# Recognizing a mixed polar and aromatic surface on thiamine-phosphate synthase

This site on thiamine-phosphate synthase from Acidobacteriota sets phenylalanines and other nonpolar side chains among charged and hydrogen-bonding groups. A binder must cover the oily patches while compensating the polar groups for the water they lose. Here a 68-residue minibinder meets that surface with its strands, helices and loops.

Target sequence: MKITNQIGEPLIYLITEGEMTAENFTEKESRTLEIIKRAVQAKISLIQIREKKLSARLVFELASKAAEITRGTKTKLLINDRADIAFAANAEGVHLTSNSLSAATVRQNFPPHFIVGVSAHTIKEARAAKRQKADFITFSPIFFSFGKGKPQGLEKLREVCETLKPFPVVALGGIDETNYKSVLENGASGFAAIRFLNESFHHRNTEAEKTFEKIRDE

Starting binder sequence: MKVETSEGKLKITLDDGNEMLVGGDSSEKEIEELKSIIKSPKTKKGAKKALKIALKELEKRLKKLKKS

Predicted complex (target, then binder):
């Protein structure tokens, strides 16, 4: 019911660019909503609105419009950090980070169908998220990602995936069309990306669309 | 109807048993943000009720802080 892979289909998790501000909101909102529409048409599994520079009101405005696009589709919309805003905007769930409420707290205080994703950067955090009844984790960063900490690498990813299976682990950090297969081959249930996926759907790149068709067929 | 504090957030239990956690910061910023969300016609009905209760509690707490 919550996060399910169809047999042989990886979870693909689009995370918004994080560049919205109050000053560019109108322009960037239009761009982001268009990307979301195209991602829904491509049956992308998950979308996270992660716009840390926006006020709660502007996150709510964007989330409400995005939820109208995703509602009734297979694509699930998650909001970074604020479970209350996600619920108020009628999104499908929340993505929790280290400064967020715990997954256990959200599970106990929001409807049972509310999706809970958790950012994990160590195997301890990954185990804790599963124990607290999160629906999935992102494990990051796998590869080099500018401004992020030291890459964990594929060996650590494999360890986390084996330890937690069949619990879903979504690889994140430095993932693109050249390396996504390696994270899947190491046991990840899917992958998340920011630049790769946003650019694919902003420009309607024919090669990127063919790449997603190949991912879904594998 | 109950209002509690849980992990720094306001826990609102409505008369129909529904619960929701809302931001617990008694700042003018949080209060203004909540007012805007409450006024939106897009706000989920159950969330709007919980947010209104949270808003009243945050305003009460802010008034006490300014007195001290």
């Amino acid at each position: 019911m919550k996060i399910t892979n169809q047999i042989g289909e990886p979870l693909i998790y689009l995370i918004t660019e994080g560049e919205m501000t109050a000053e560019n909101f109108t322009e960037k909102e239009s761009r982001t909503l268009e990307i979301i529409k195209r991602a829904v048409q491509a049956k992308i599994s998950l979308i996270q609105i992660r716009e840390k520079k926006l006020s709660a009101r502007l996150v709510f405005e964007l989330a409400s419009k995005a939820a109208e696009i995703t509602r009734g589709t297979k694509t699930k919309l998650l909001i970074n950090d604020r479970a209350d805003i996600a619920f108020a905007a009628n999104a499908e769930g929340v993505h929790l980070t280290s400064n967020s409420l715990s997954a256990a707290t959200v599970r106990q205080n929001f409807p049972p169908h509310f999706i809970v994703g958790v950012s994990a950067h160590t195997i301890k955090e990954a185990r804790a998220a599963k124990r607290q009844k999160a629906d999935f984790i992102t494990f990051s960063p796998i590869f080099f990602s500018f401004g992020k900490g030291k890459p964990q690498g594929l060996e650590k990813l494999r360890e986390v995936c084996e330890t937690l299976k069949p619990f879903p682990v979504v690889a994140l950090g430095g993932i693109d069309e050249t390396n996504y297969k390696s994270v899947l081959e190491n046991g990840a249930s899917g992958f998340a990306a920011i630049r790769f996926l946003n650019e694919s759907f902003h420009h309607r790149n024919t090669e990127a669309e063919k790449t997603f068709e190949k991912i879904r067929d594998e | 109807m109950k209002v509690e504090t849980s992990e720094g957030k306001l826990k609102i239990t409505l008369d129909d048993g529904n619960e929701m956690l809302v931001g617990g910061d008694s700042s003018e910023k949080e209060i203004e943000e909540l007012k805007s969300i409450i006024k939106s016609p897009k706000t989920k009905k159950g969330a709007k009720k919980a947010l209104k209760i949270a808003l009243k509690e945050l305003e009460k707490r802010l008034k006490k802080l300014k007195k001290s």

All structures here are computed models, and all binding outcomes are predictions drawn from them, not measurements.

In the starting complex, a binder strand runs past target D84, L101 and F110. The binder's first helix lies against target A56, R57 and F60, and its second reaches target F87 and A88. Each variant is built on the current lead, initially this starting design, and compared with it. Replacements are always in the binder.

## K9→H and E19→K

The predicted affinity of this variant is a large improvement over the start. Strand position 9 rests against target L101 as either lysine or histidine, while position 19, on the next strand, only grazes target Q108 and N109 with either charge. These contacts do not explain the gain, and neither replacement can be credited alone. Both are carried forward.

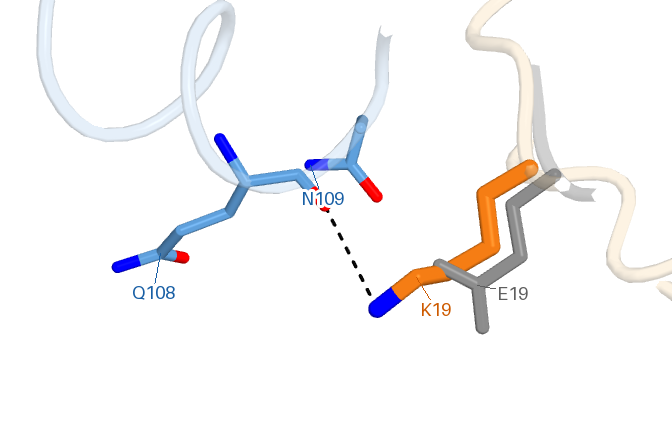
E19→K beside target Q108 and N109, with the old side chain gray, the new one orange and target residues blue. In every panel, a dashed line is a polar contact in that particular model; a bond that most other predictions lack is treated as absent in the text.

## E7→R and M20→L

Together, these replacements push predicted binding sharply downward. In the current lead, loop residue E7 touches target L101 and hydrogen-bonds to T105, while strand residue M20 lies against target D84, F87 and F110. The variant has no reliable modeled placement, so the charge reversal, the branched leucine or both could be responsible.

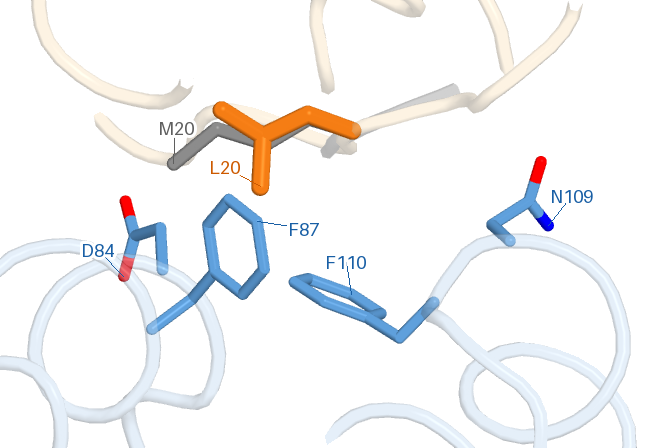
M20→L with target D84, F87, N109 and F110.

## M20→T

The M20→T variant is predicted to bind far less tightly than the current lead. Threonine keeps contact with target F87 and forms a backbone hydrogen bond with N109, but no longer reaches D84 or F110. Methionine's long, flexible side chain probably spans this patch in a way that a short, branched one cannot.

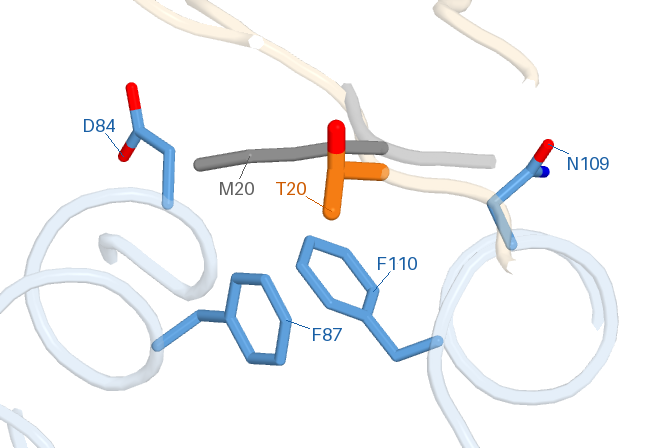
M20→T with target D84, F87, N109 and F110.

## E7→Y

Compared with the current lead, E7→Y produces looser predicted binding. Tyrosine still lies against target T105, but loses the hydrogen bond to it and the contact with L101. The ring appears to be a poor exchange for a well-placed carboxylate in this loop.

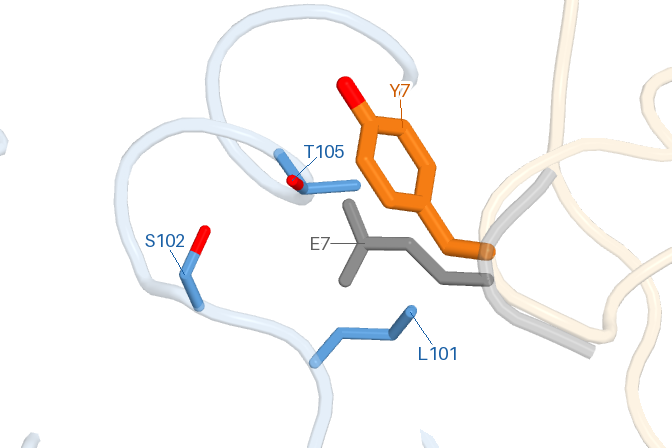
E7→Y near target L101, S102 and T105.

## E33→K

Computed affinity declines steeply with E33→K. From the first helix, E33 hydrogen-bonds to target S55 and the backbone of A56 and R57, and forms a salt bridge with R57. The variant yields no dependable pose. A likely reason is that lysine cannot accept hydrogen bonds and brings positive charge toward an arginine.

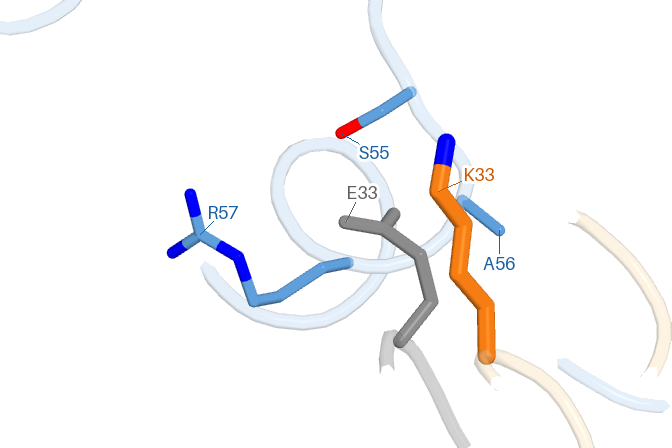
E33→K near target S55, A56 and R57.

## A47→K

A47→K drives predicted binding far downward. The alanine, in the second helix, sits against target F87 and A88, and the lysine variant cannot be placed with confidence. A space suited to a methyl group probably has little room for a long, charged chain.

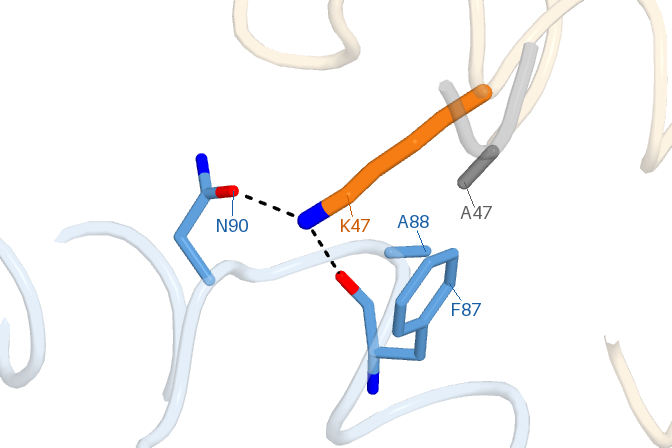
A47→K beside target F87, A88 and N90.

## H9→Y and I37→R

This variant is expected to bind much less tightly than the current lead. There, H9 touches target L101, and I37 in the first helix meets target A56, R57 and F60. The variant's placement is uncertain. Arginine may be unwelcome between an aromatic ring and another arginine, but its effect cannot be separated from the tyrosine's.

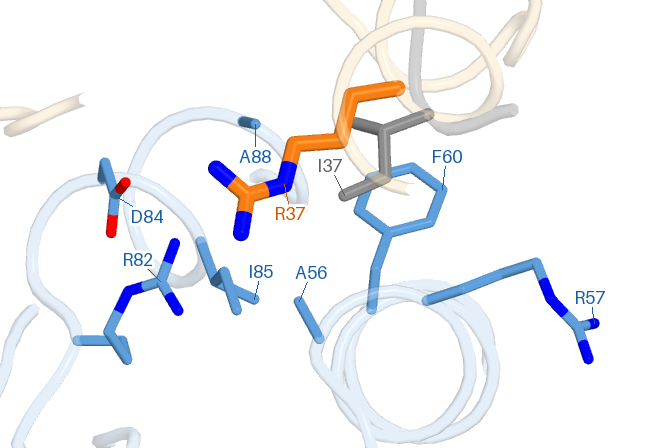
I37→R, with the variant laid onto the earlier design's pose, near target A56, R57 and F60.

## E33→Y

Relative to the current lead, E33→Y gives much looser modeled binding. Tyrosine lies against target A56, R57, F60 and I85, but gives up glutamate's hydrogen bonds and salt bridge. Binder I37 also loses target R57, and binder S40 and T43 lose target F60. Binder E30 gains a salt bridge to target R82 while approaching the like-charged D84. The new contacts apparently cannot repay the losses.

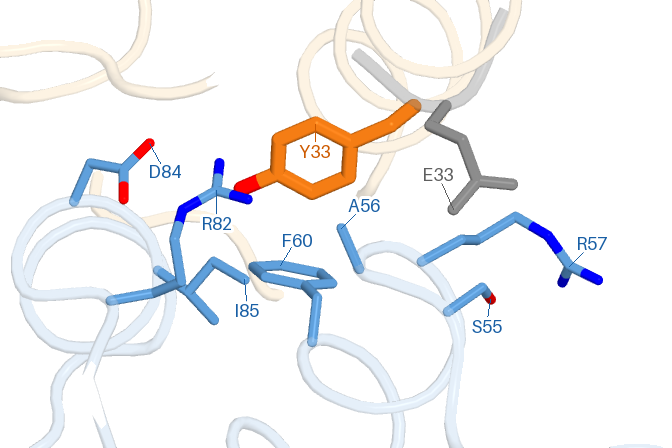
E33→Y among target S55, A56, R57, F60 and I85.

## E33→M

The affinity prediction for E33→M is a large decline. Methionine touches target A56 and R57 without glutamate's polar bonds. The binder shifts, separating its E7 from target L101 and T105 and its I37 from target R57. Since methionine is close to glutamate in size, this suggests that the carboxylate helps hold the wider interface in register.

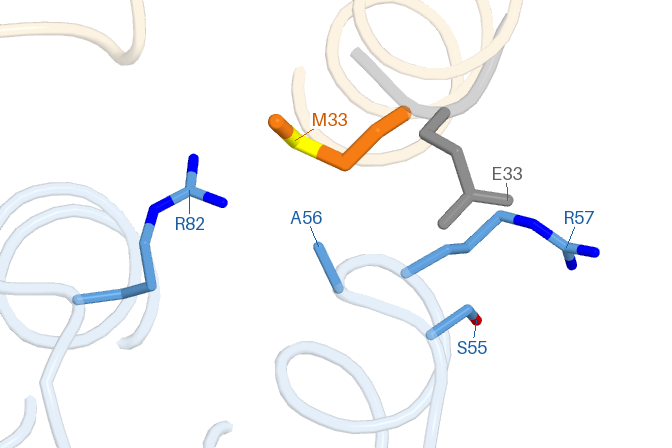
E33→M near target S55, A56, R57 and R82.

## E33→D

E33→D moves predicted binding upward. Aspartate gives up the hydrogen bond to target S55 and the salt bridge with R57, yet keeps the bonds to the backbone of A56 and R57 and nestles against both. These target residues begin a helix, where exposed backbone NH groups commonly welcome a carboxylate. The shorter acid may engage them with less flexibility to surrender. D33 joins the current lead.

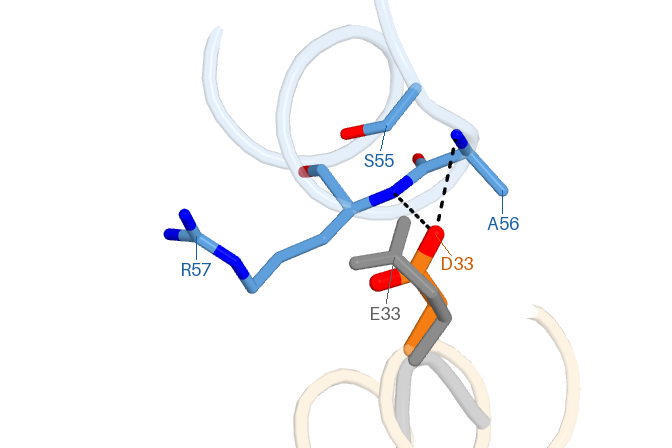
E33→D beside target S55, A56 and R57.

## D33→P

The modeled D33→P complex holds together less tightly than that of the current lead. Proline stays against target A56 and R57, but its side chain cannot hydrogen-bond to their backbone, and binder T43 loses target F60. A compact shape seems to supply only part of what this position needs.

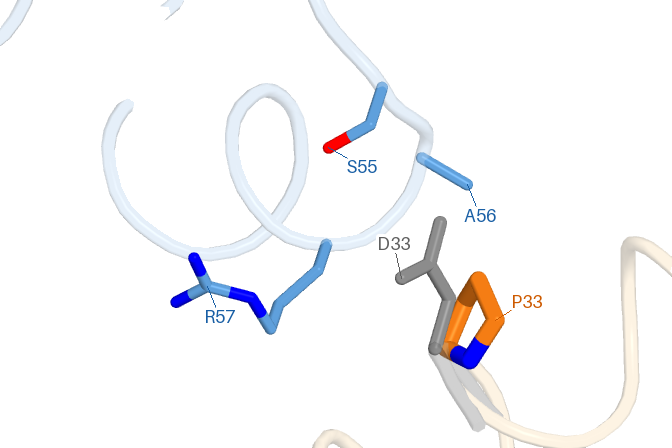
D33→P beside target S55, A56 and R57.

## K29→L and I37→G

Against the current lead, this pair produces far looser predicted binding. In the first helix, K29 lies near the like-charged target R57, and I37 rests on target F60. No trustworthy pose emerges for the variant. Glycine removes a nonpolar side chain and tends to destabilize helices, which could outweigh any relief of repulsion, though neither replacement is tested alone.

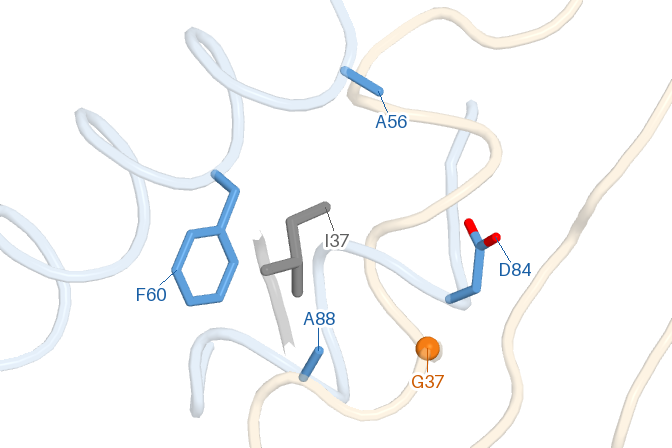
I37→G, with the variant laid onto the earlier design's pose, near target A56, F60, D84 and A88.

## L21→E and D33→Y

Expected affinity falls far below that of the current lead. Strand residue L21 had covered target N109 and F110, while D33 had bonded to the target backbone at A56 and R57. The new arrangement is uncertain. Tyrosine at 33 has already fared poorly alone, so any added cost of placing a charge beside target F110 remains unknown.

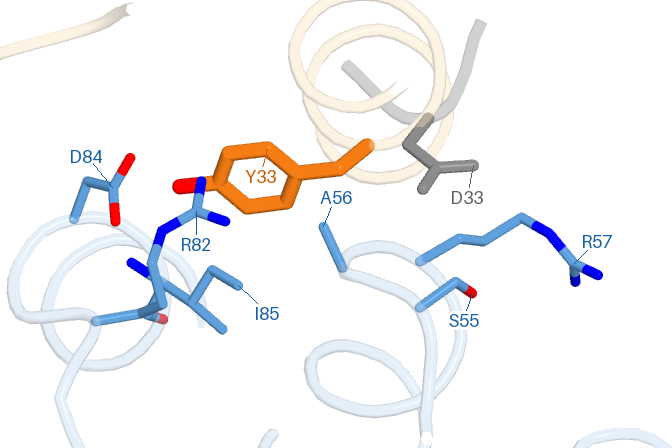
D33→Y, with the variant laid onto the earlier design's pose, near target S55, A56 and R57.

## H9→Y and K19→E

These replacements send computed binding downward. Y9 keeps the contact with target L101 and adds D84, whereas E19 only brushes target N109, against which lysine had rested. Binder E7 gains a hydrogen bond to the backbone of target S102, but binder M20 loses target F110. Weaker packing along the strand may account for the decline, which cannot be assigned to either replacement.

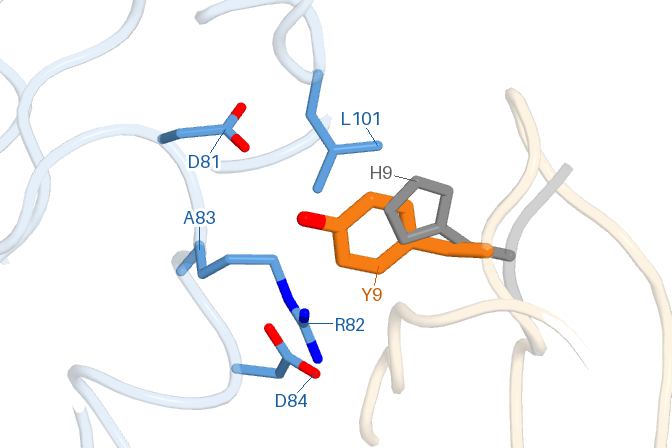
H9→Y near target R82, D84 and L101.

## G23→N

The G23→N variant is predicted to bind more tightly than the current lead. This strand position keeps its backbone hydrogen bond to target D84 and now has a side chain lying against target R82. Binder L21 also gains contact with target T105. The added packing, perhaps helped by a less flexible backbone, plausibly explains the gain. N23 is carried forward.

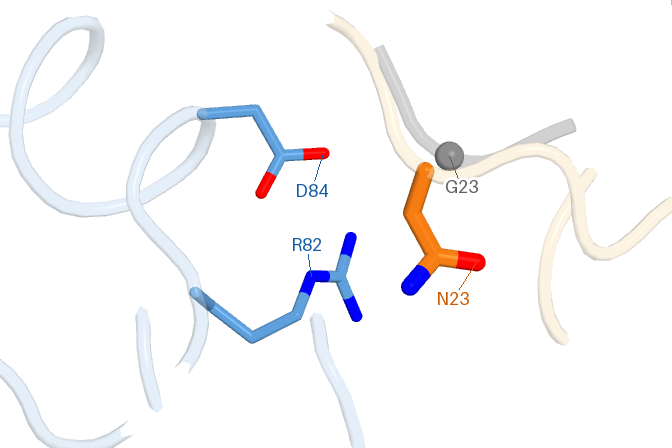
G23→N beside target R82 and D84.

## H9→V and N23→V

The two valines give looser modeled binding than the current lead. V9 still meets target L101, while V23 touches target R82 and D84 and preserves the backbone hydrogen bond. Binder I37 gains target R57, but binder E7 loses target L101 and binder L21 loses target T105. The local contacts offer little explanation; the losses elsewhere may matter more.

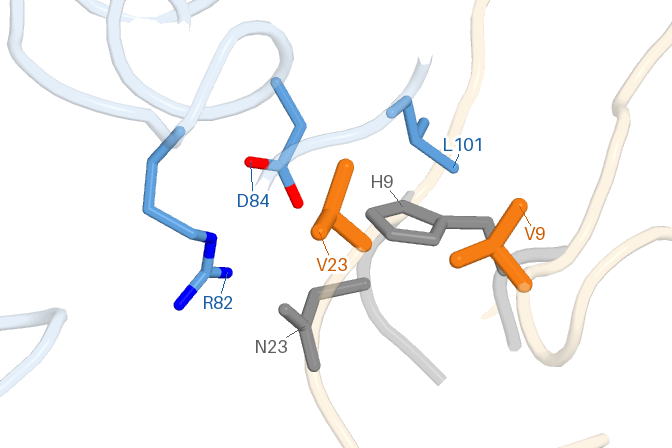
N23→V and H9→V with target R82, D84 and L101.

## K44→S

Predicted affinity shows essentially no departure from the current lead with K44→S. This loop lysine lies along target F87, A88 and N90. Serine gives up that packing, keeps the backbone-to-backbone hydrogen bond with target A88 and adds a bond to the backbone of F87. The exchange may balance out, or the backbone bond may be what counts. The current lead retains K44.

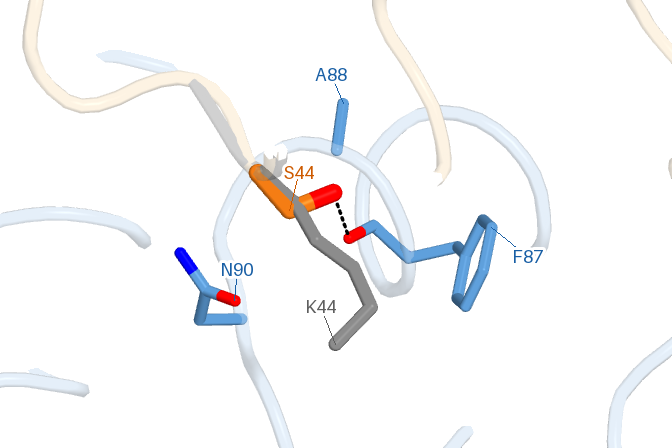
K44→S beside target F87, A88 and N90.

## E30→R

E30→R pushes expected binding steeply downward. In the first helix, E30 forms a salt bridge with target R82 despite lying near the acidic target D84. Arginine turns that pairing into a meeting of positive charges. Binder L21 also loses target T105, and binder D33 loses its bond to the backbone of target R57, suggesting that the repulsion unsettles other contacts.

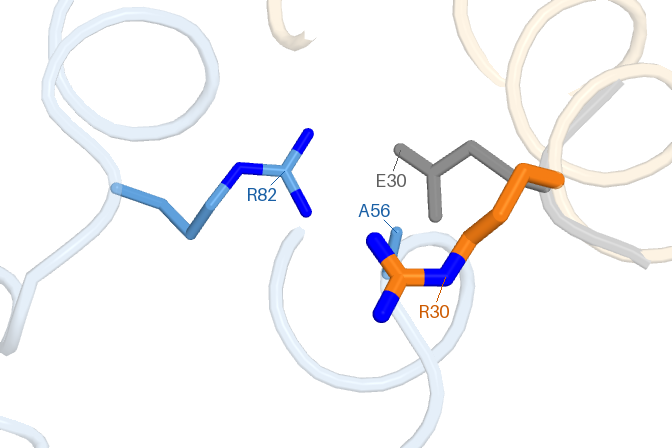
E30→R near target A56 and R82.

## The final design

The best design in the series carries K9→H, E19→K, G23→N and E33→D. It is predicted to bind far better than the start, and its interface is modeled with confidence.

Final binder sequence: MKVETSEGHLKITLDDGNKMLVNGDSSEKEIEDLKSIIKSPKTKKGAKKALKIALKELEKRLKKLKKS

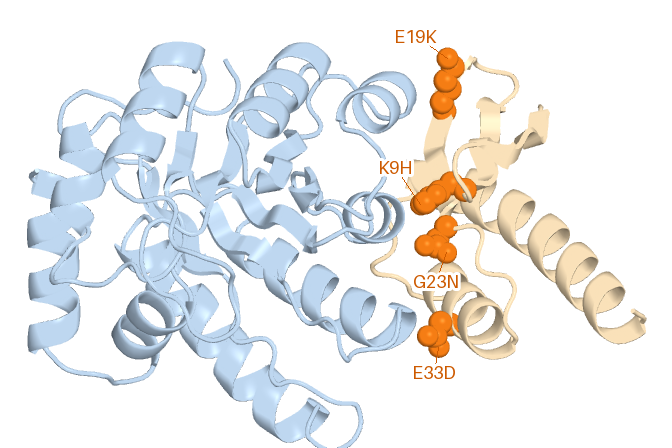
The whole final complex, with the target pale blue, the binder pale orange and side chains that differ from the start as orange spheres.

## What this target asks of a binder

The predictions favor well-placed acids on the binder. Position 33 does best with aspartate facing the backbone of target A56 and R57, ahead of glutamate; lysine, tyrosine, methionine and proline all fall short. Glutamate is preferred to arginine at 30, opposite target R82, and to tyrosine at 7, beside target T105.

Over the aromatic patches, the models favor a long, flexible methionine at binder position 20, spanning target F87 and F110, and a small alanine at 47. Nonpolar binder residues L21 and I37 also appear worth keeping, although that evidence comes from paired replacements. Asparagine is preferred to glycine at 23, H9 and K19 are supported as a pair, and position 44 accepts lysine or serine.

The changes to avoid, on these predictions, are positive charge facing target R57 or R82, a long charged chain against target F87 and A88, and extra nonpolar contact bought at the cost of hydrogen bonds to the target's backbone.